The target was a response regulator from Weeksella, possibly a single domain of it: MQILVVEDDKRISDFLTKGLEENGYLVTLCKTAEEVIENYLDLQWDLFIVDVMLPGIDGRQLVQTLRYKKITAPILMLSALNTV

The starting design was an 88-residue minibinder: QELSEEELQQLFLLIQAGIEFIKALRENPESRREAMRALKERLPGLGFPGPAVYVYFYDEEEKRDIIIVIYEPEDAKEEARAILEALQ

Backbone model:
Amino acid sequence: MQILVVEDDKRISDFLTKGLEENGYLVTLCKTAEEVIENYLDLQWDLFIVDVMLPGIDGRQLVQTLRYKKITAPILMLSALNTV
Amino acid sequence: QELSEEELQQLFLLIQAGIEFIKALRENPESRREAMRALKERLPGLGFPGPAVYVYFYDEEEKRDIIIVIYEPEDAKEEARAILEALQ
């Protein structure tokens, strides 16, 4: 299973990547939605893991773009941490 | 947004649960409600105010996403509304 992780926080992304790889997944990490759109849409992905809180284009906009481009792989969306 | 090591472990468990849910839906779409119930029973007591986790699963028949809530803390409800609106 090839997973594209989109997360700008290095500590979170390193932890997720390590854990997913230890479970036998192939992981590619991007820090921004722009990077995904520019470089990774020509590949076949089994799953996207997307943080909503991204610099620039946010994760909600990335999901809209993926679907507009007819990419139908399932997406795990992570919302921002609660700060209240 | 700095998570403790315990909170990172809890986040990873939520992500693993989401992945297993996706696998279950691919294997047996008729068991969607049963898979959701089993998922929620595996996650009791995570108890952190961390990120909500949603699954966007594309429904080929309806030509749109089905959005499944894996975890939603109380104050993530407005975020969930914004995410759902983006799909309509």

The site combined helices and strands. The binder's first helix lay across a largely hydrophobic surface that included target Phe15, Leu16, Leu47 and Leu78. Its first strand paired, backbone to backbone, with target Ile75, Met77 and Ser79, while target Arg11 and Arg67 offered charged side chains nearby.

Every structure and every effect on binding described here came from computation, not experiment. Each step mutated the reference, meaning the best binder so far, and was compared with it.

## Step 1: Positions 4, 5 and 56

S4Y + E5I + Y56T left predicted binding about the same, so the starting design remained the reference. The first two mutations gave up only faint contact with target Arg11. On the binder's first strand, Thr56 lost the tyrosine's packing against target Val63 and Met77 but kept hydrogen bonding to the backbone of target Ile75.

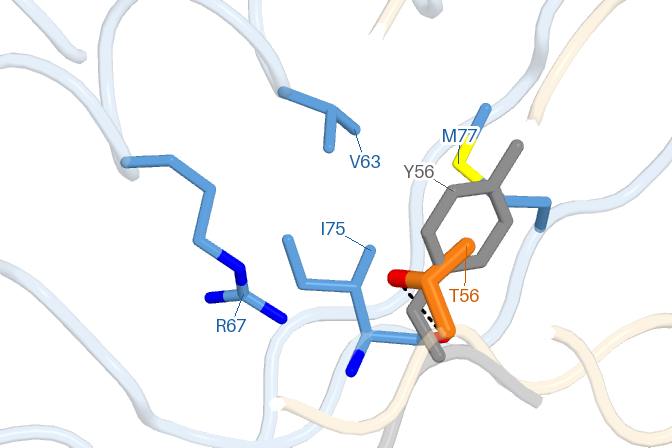
Y56T beside target Val63, Arg67, Ile75 and Met77, with the old side chain gray, the new one orange and target residues blue. Throughout, dashed lines are the polar contacts of just the one model drawn; only those that persist from model to model count as bonds in the text.

## Step 2: Positions 1, 5 and 82

Q1R + E5D + A82P made no real difference to the modelled interface and was not kept. Asp5, in the binder's first helix, formed a salt bridge with target Arg11, while binder Gln9 slipped off target Phe15. The new Arg1 and Pro82 merely brushed target Asn82 and Arg60, respectively.

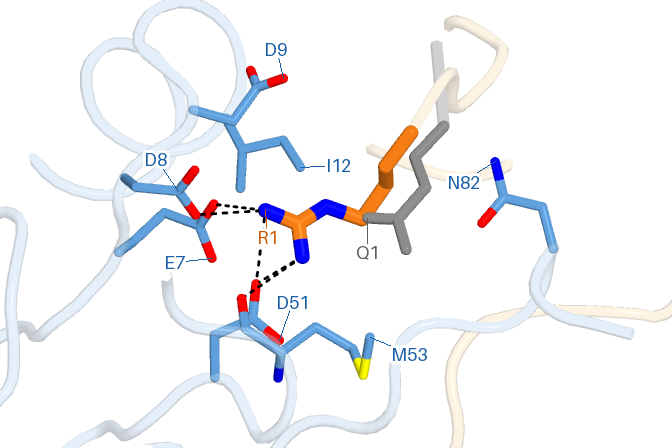
Q1R near target Asp8, Asp9, Ile12 and Asn82.

## Step 3: Positions 3, 9 and 54

L3V + Q9E + Y54K was predicted to impair binding and was dropped. Binder Glu9 only grazed target Phe15, where glutamine had packed. Val3 in the binder's opening loop and Lys54 on its first strand kept their predecessors' contacts, although lysine offered target Met77 a flexible, charged chain in place of a flat ring.

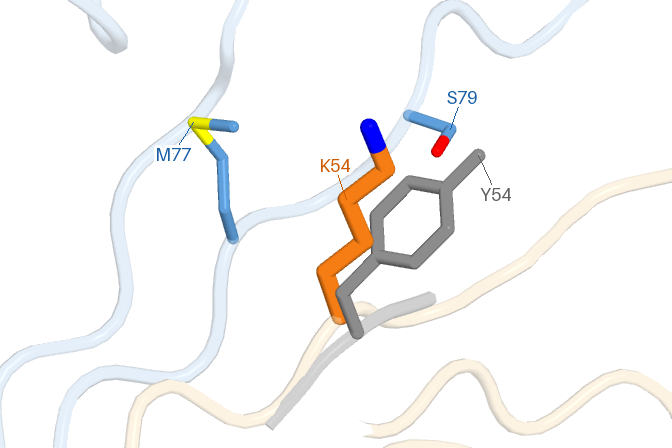
Y54K with target Met77 and Ser79.

## Step 4: Positions 3, 19 and 82

With L3A + I19L + A82N, computed binding went down, and the reference stood. Binder Ala3 kept its backbone hydrogen bond to target Arg11 but no longer reached target Leu81, a plausible cost of shortening the side chain. In the binder's first helix, Leu19 met target Tyr25 and Leu47 as isoleucine had. Binder Asn82 found no partner.

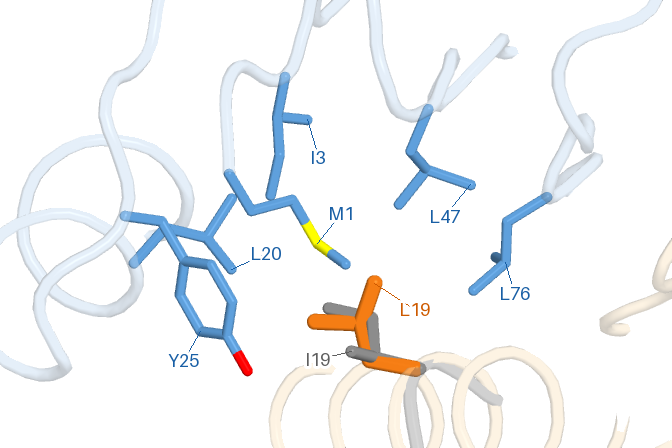
I19L among target Met1, Tyr25, Leu47 and Leu76.

## Step 5: Positions 3, 54 and 57

The modelled interaction got weaker with L3K + Y54G + F57Y, which was discarded. Binder Gly54 still paired with the backbone of target Met77 but had no side chain to cover it, and glycine generally favors strands poorly. Binder Lys3 traded target Leu81 for Ile12, while binder Tyr57 stayed marginal. The hydrogen bond from binder Gln16 to target Asn23 also disappeared.

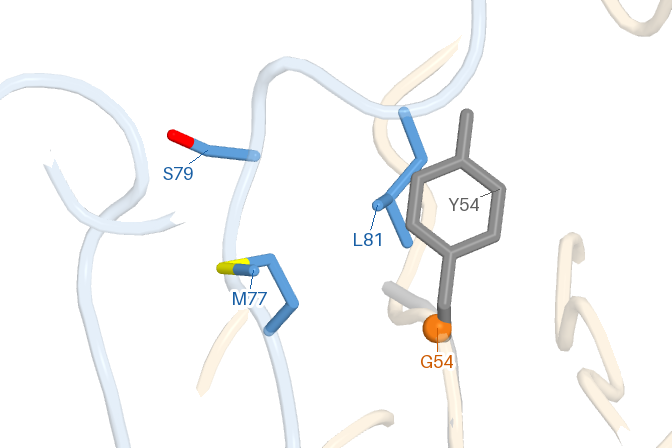
Y54G with target Met77, Ser79 and Leu81.

## Step 6: Positions 8, 9 and 50

L8V + Q9A + G50I caused the modelled interface to deteriorate and was set aside. Binder Leu8 had touched target Arg11, Ile12 and Phe15, whereas valine reached only Phe15, and binder Ala9 lost that ring altogether. Trimming these helix neighbors together may have left the patch poorly covered. Ile50, in a binder loop, made no lasting contact.

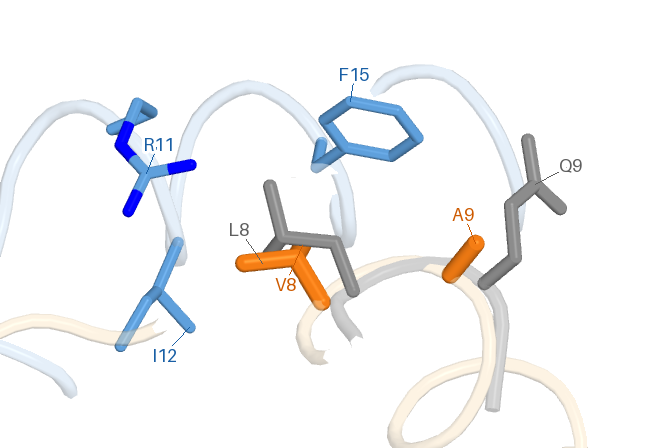
L8V and Q9A facing target Arg11, Ile12 and Phe15.

## Step 7: Positions 52, 54 and 56

Computed binding held steady with A52S + Y54F + Y56L, leaving the reference in place. These binder strand positions all kept their backbone pairing. Phe54 still covered target Met77, suggesting that the tyrosine hydroxyl was dispensable. Leu56 also touched Met77 but let go of target Val63, which binder Leu87 picked up.

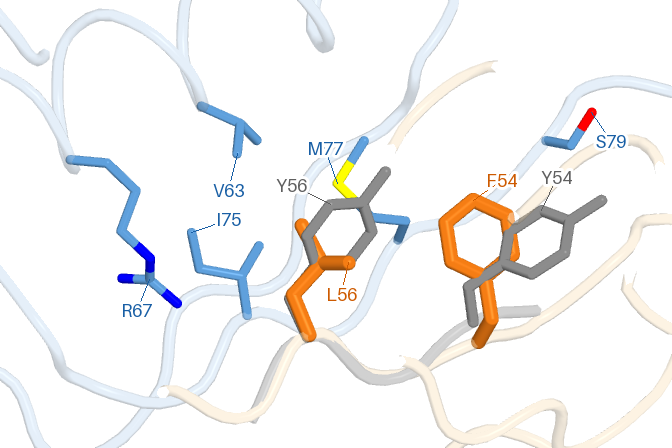
Y56L and Y54F alongside target Val63, Ile75, Met77 and Ser79.

## Step 8: Positions 19, 51 and 55

I19Y + P51I + V55P was predicted to impair binding severely and was rejected. The bulkier binder Tyr19 exchanged target Tyr25 for Met1, and binder Ile51 shifted from target Leu81 to Leu78. Binder Pro55 still touched target Leu76, but the flanking Tyr54 and Tyr56 lost their packing against target Met77. Proline restricts the backbone and may have distorted the strand.

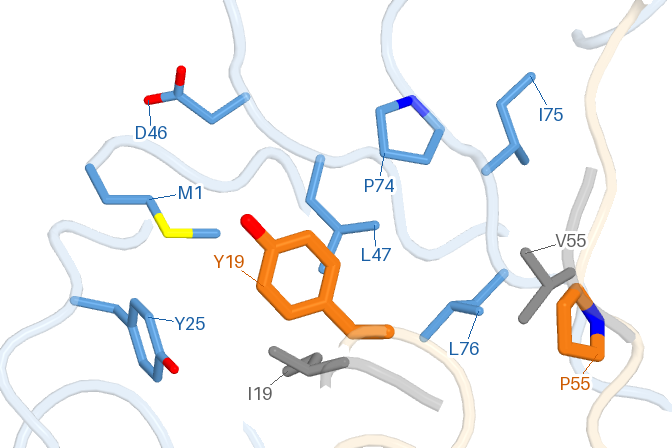
I19Y and V55P near target Met1, Tyr25, Leu47 and Leu76.

## Step 9: Positions 8, 56 and 57

L8K + Y56F + F57Y had little effect on the modelled interaction and was not adopted. Binder Lys8 retained only target Phe15, as valine had, so narrower contact there did not always mean a worse result. Binder Phe56 lost target Val63 but stayed against Met77 and gained a backbone hydrogen bond to target Arg67. Binder Tyr57 hardly reached target Pro74.

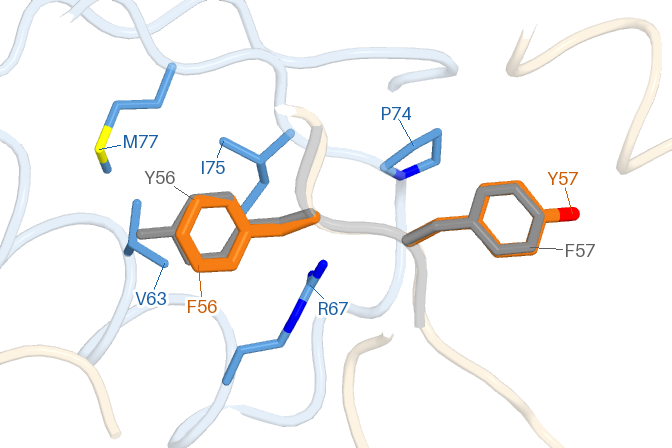
Y56F and F57Y with target Val63, Arg67, Pro74 and Met77.

## Step 10: Positions 22, 53 and 87

After I22V + V53L + L87W, predicted binding was essentially unchanged, and the reference stayed. The shorter Val22 in the binder's first helix held target Pro74 but lost Leu76. Binder Leu53 preserved the contact with target Leu78, and Trp87, in the binder's third helix, only skimmed target Val63. These hydrophobic swaps appeared tolerable together.

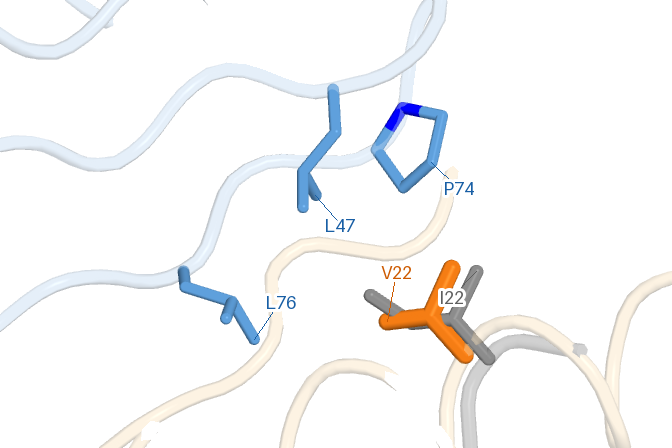
I22V beside target Leu47, Pro74 and Leu76.

## Step 11: Positions 9, 58 and 65

Computed binding went down sharply with Q9H + Y58R + D65Y, which was abandoned. Binder Arg58 lost the tyrosine's contacts with target Arg67 and Thr72, and binder Tyr65 gave up the salt bridge to Arg67. Adding a positive charge while removing a negative one probably suited that arginine badly. The binder shifted, breaking its pairing with target Met77 and Ser79, while binder His9 only grazed target Phe15.

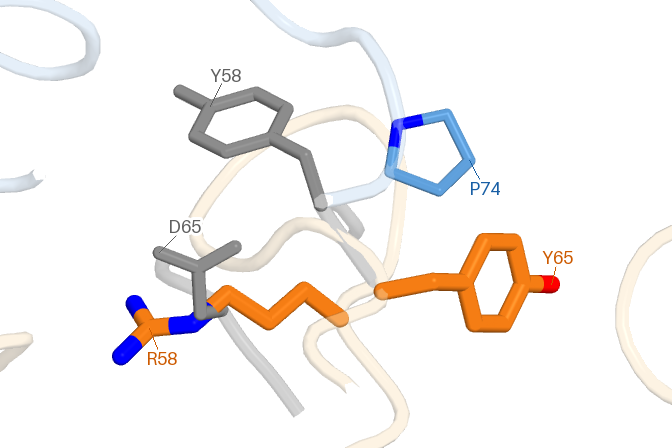
D65Y and Y58R near target Pro74, with the old binder laid onto the new pose.

## Step 12: Positions 1, 56 and 61

Q1S + Y56L + E61V was predicted to improve binding and became the reference. Binder Ser1 now touched target Asn82, Leu56 kept target Ile75 and Met77 while losing Val63, and Val61 stayed off the interface. Elsewhere, binder Leu11 settled against target Leu16 and Leu78, and binder Leu3 against target Ile12. That extra hydrophobic packing may have helped, but Y56L had also appeared in a neutral step, and no mutation could be credited alone.

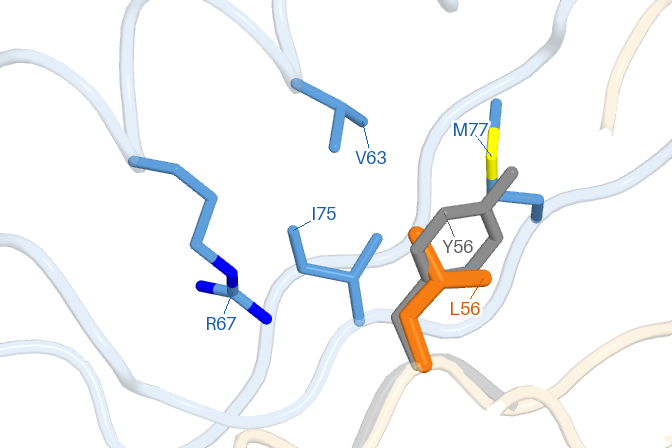
Y56L with target Val63, Arg67, Ile75 and Met77.

## Step 13: Positions 3, 11 and 65

Against this reference, L3Q + L11Y + D65E weakened the modelled interaction and was dropped. Binder Gln3 lost target Ile12, and binder Tyr11 kept target Leu78 and Leu81 but lost Leu16. More polar side chains probably suited this greasy patch less well. Binder Glu65 preserved the salt bridge to target Arg67, although binder Tyr58 came away from that arginine.

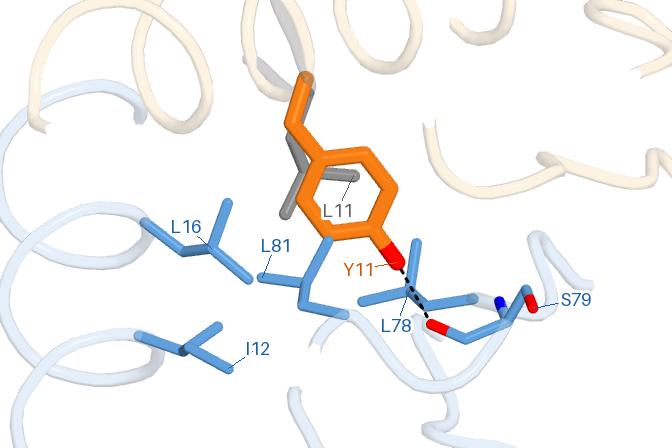
L11Y among target Ile12, Leu16, Leu78 and Leu81.

## Step 14: Positions 12, 50 and 51

The modelled interface fared about the same with F12M + G50R + P51V, which was not kept. Flexible Met12 in the binder's first helix retained target Phe15, Gly19 and Leu20 and added Leu16. In the binder's loop, Arg50 lightly touched target Ser79 and Leu81, while Val51 lost the proline's packing against Leu81. Gains and losses may have cancelled.

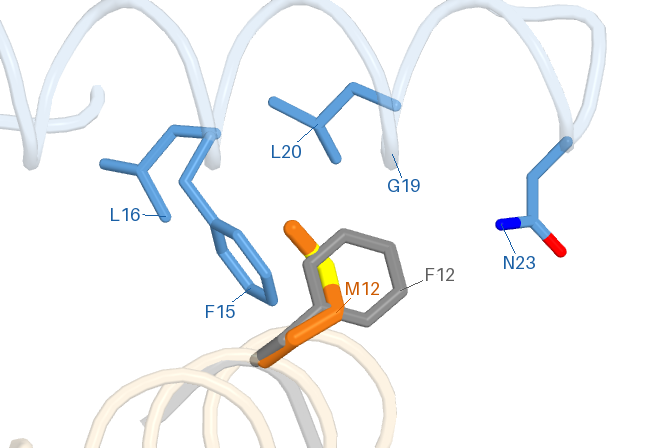
F12M facing target Phe15, Leu16, Gly19 and Leu20.

## Step 15: Positions 5, 26 and 54

E5R + R26F + Y54R made the modelled interaction much weaker and was rejected. Binder Glu5 had formed a salt bridge with target Arg11 in this reference, and arginine replaced it with a potentially repulsive charge. Binder Arg54 gained a hydrogen bond to target Ser79 but stopped packing against Met77. Binder Phe26 met target Pro74 instead of brushing Met1 and Asp46.

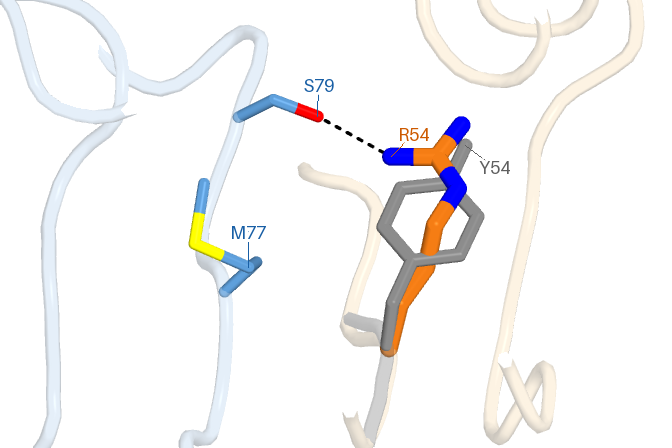
Y54R with target Met77 and Ser79.

## Step 16: Positions 9, 23 and 58

Predicted binding went down with Q9M + K23R + Y58F, so the reference stood. Binder Lys23 had lain against target Met1 and hydrogen bonded to Tyr25, but arginine kept only a light touch with each, which may explain the decline. Binder Phe58 retained target Arg67 and Thr72, and binder Met9 made firmer contact with target Phe15.

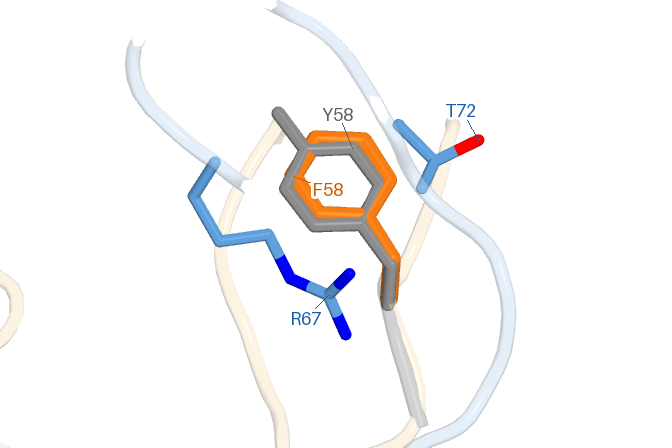
Y58F beside target Arg67 and Thr72.

## Step 17: Positions 26, 52 and 58

The modelled interface deteriorated markedly with R26K + A52I + Y58L, which was discarded. Binder Ile52 lost the backbone hydrogen bond to target Ser79 that alanine and serine had both made, perhaps through crowding. Binder Leu58 hardly reached target Arg67 and lost Thr72, contacts that either aromatic ring had supplied. Binder Lys26 remained only loosely near target Asp46.

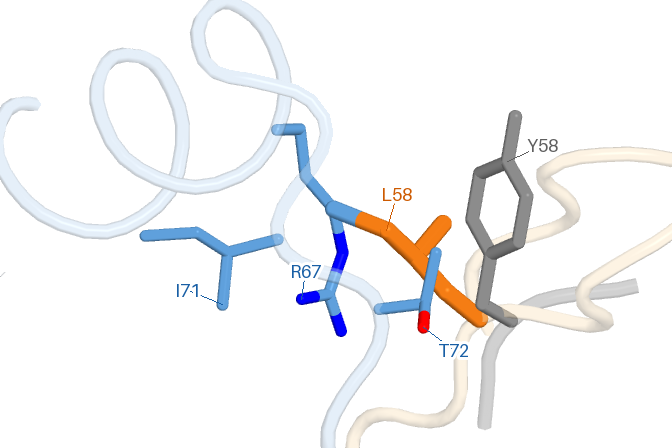
Y58L near target Arg67, Ile71 and Thr72.

## Step 18: Positions 33, 50 and 82

With R33D + G50R + A82E, the modelled interaction got stronger, and this design became the reference. Glu82 in the binder's third helix formed a salt bridge with target Arg60, which alanine had only brushed. Binder Arg50 lay against target Ala80, while binder Asp33 made no contact. Since proline and asparagine at position 82 had formed no such bridge, charge pairing was a plausible contributor, though it was never tested alone.

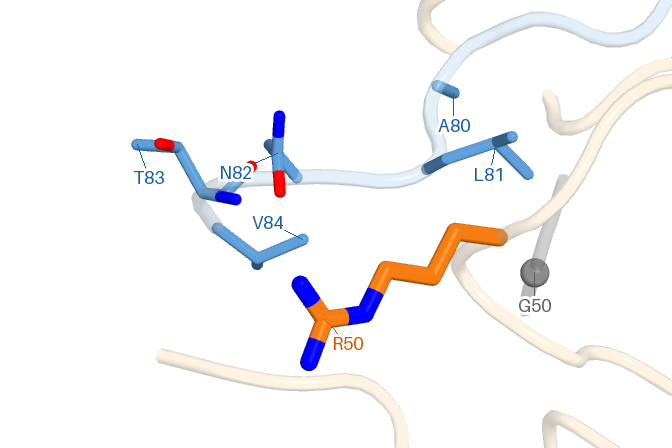
G50R beside target Ala80, Leu81 and Asn82.

## Step 19: Positions 2, 15 and 79

E2I + I15F + E79D sent computed binding down steeply and was not kept. Binder Ile2 lost the glutamate's salt bridge to target Arg11, while binder Asp79 still hydrogen bonded to target Ser79. Binder Phe15 kept target Leu16, Ile49 and Leu78 but lost Leu76. Its larger ring may have displaced the first helix, since binder Leu3 and Leu11 also left target Leu81.

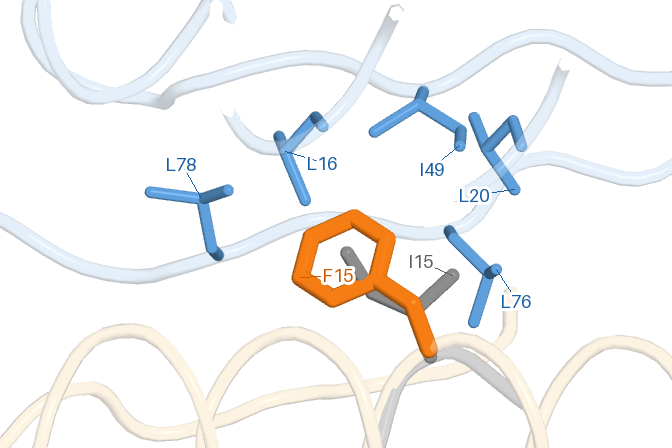
I15F among target Leu16, Ile49, Leu76 and Leu78.

## What this target wants

The best design came from step 18 and carried Q1S + R33D + G50R + Y56L + E61V + A82E. It was predicted to bind far better than the start, with a confidently modelled interface.

Its sequence was: SELSEEELQQLFLLIQAGIEFIKALRENPESRDEAMRALKERLPGLGFPRPAVYVLFYDEVEKRDIIIVIYEPEDAKEEAREILEALQ

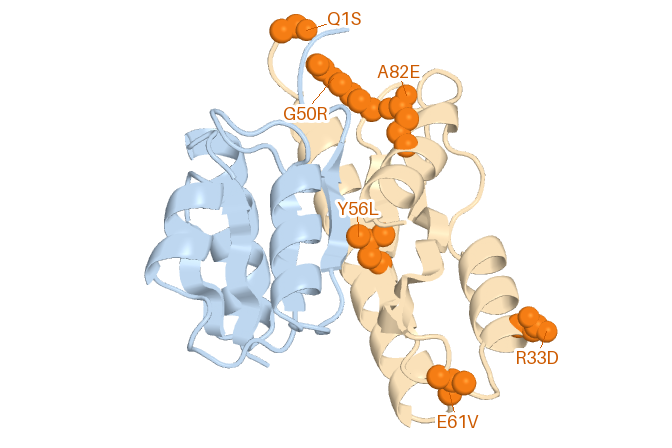
The final complex, with the target pale blue, the binder pale orange and side chains that differ from the start shown as orange spheres.

Because mutations always came in groups, the lessons for single positions remain inferences. The predictions favored aliphatic side chains at binder Leu3, Leu11, Ile15 and Ile19, covering the target surface from Leu81 across Leu16 and Leu78 to Leu47. Every step that replaced one of them fared worse. Binder position 12 accepted phenylalanine or methionine against target Phe15, and Lys23 supplied a hydrogen bond to target Tyr25.

They also favored intact strand pairing through binder positions 52, 54 and 56. That meant a small residue at 52 and an aromatic ring at 54 over target Met77, while 56 tolerated several side chains. Tyrosine at binder position 58 suited target Arg67 and Thr72.

Around that core, the predictions favored acidic partners for the target's arginines: binder Glu2 or Glu5 for Arg11, Asp65 for Arg67 and Glu82 for Arg60. They disfavored designs that put positive charge at binder positions 5, 54 or 58, glycine or proline within the pairing strand, or bulky residues at 15, 19 or 52.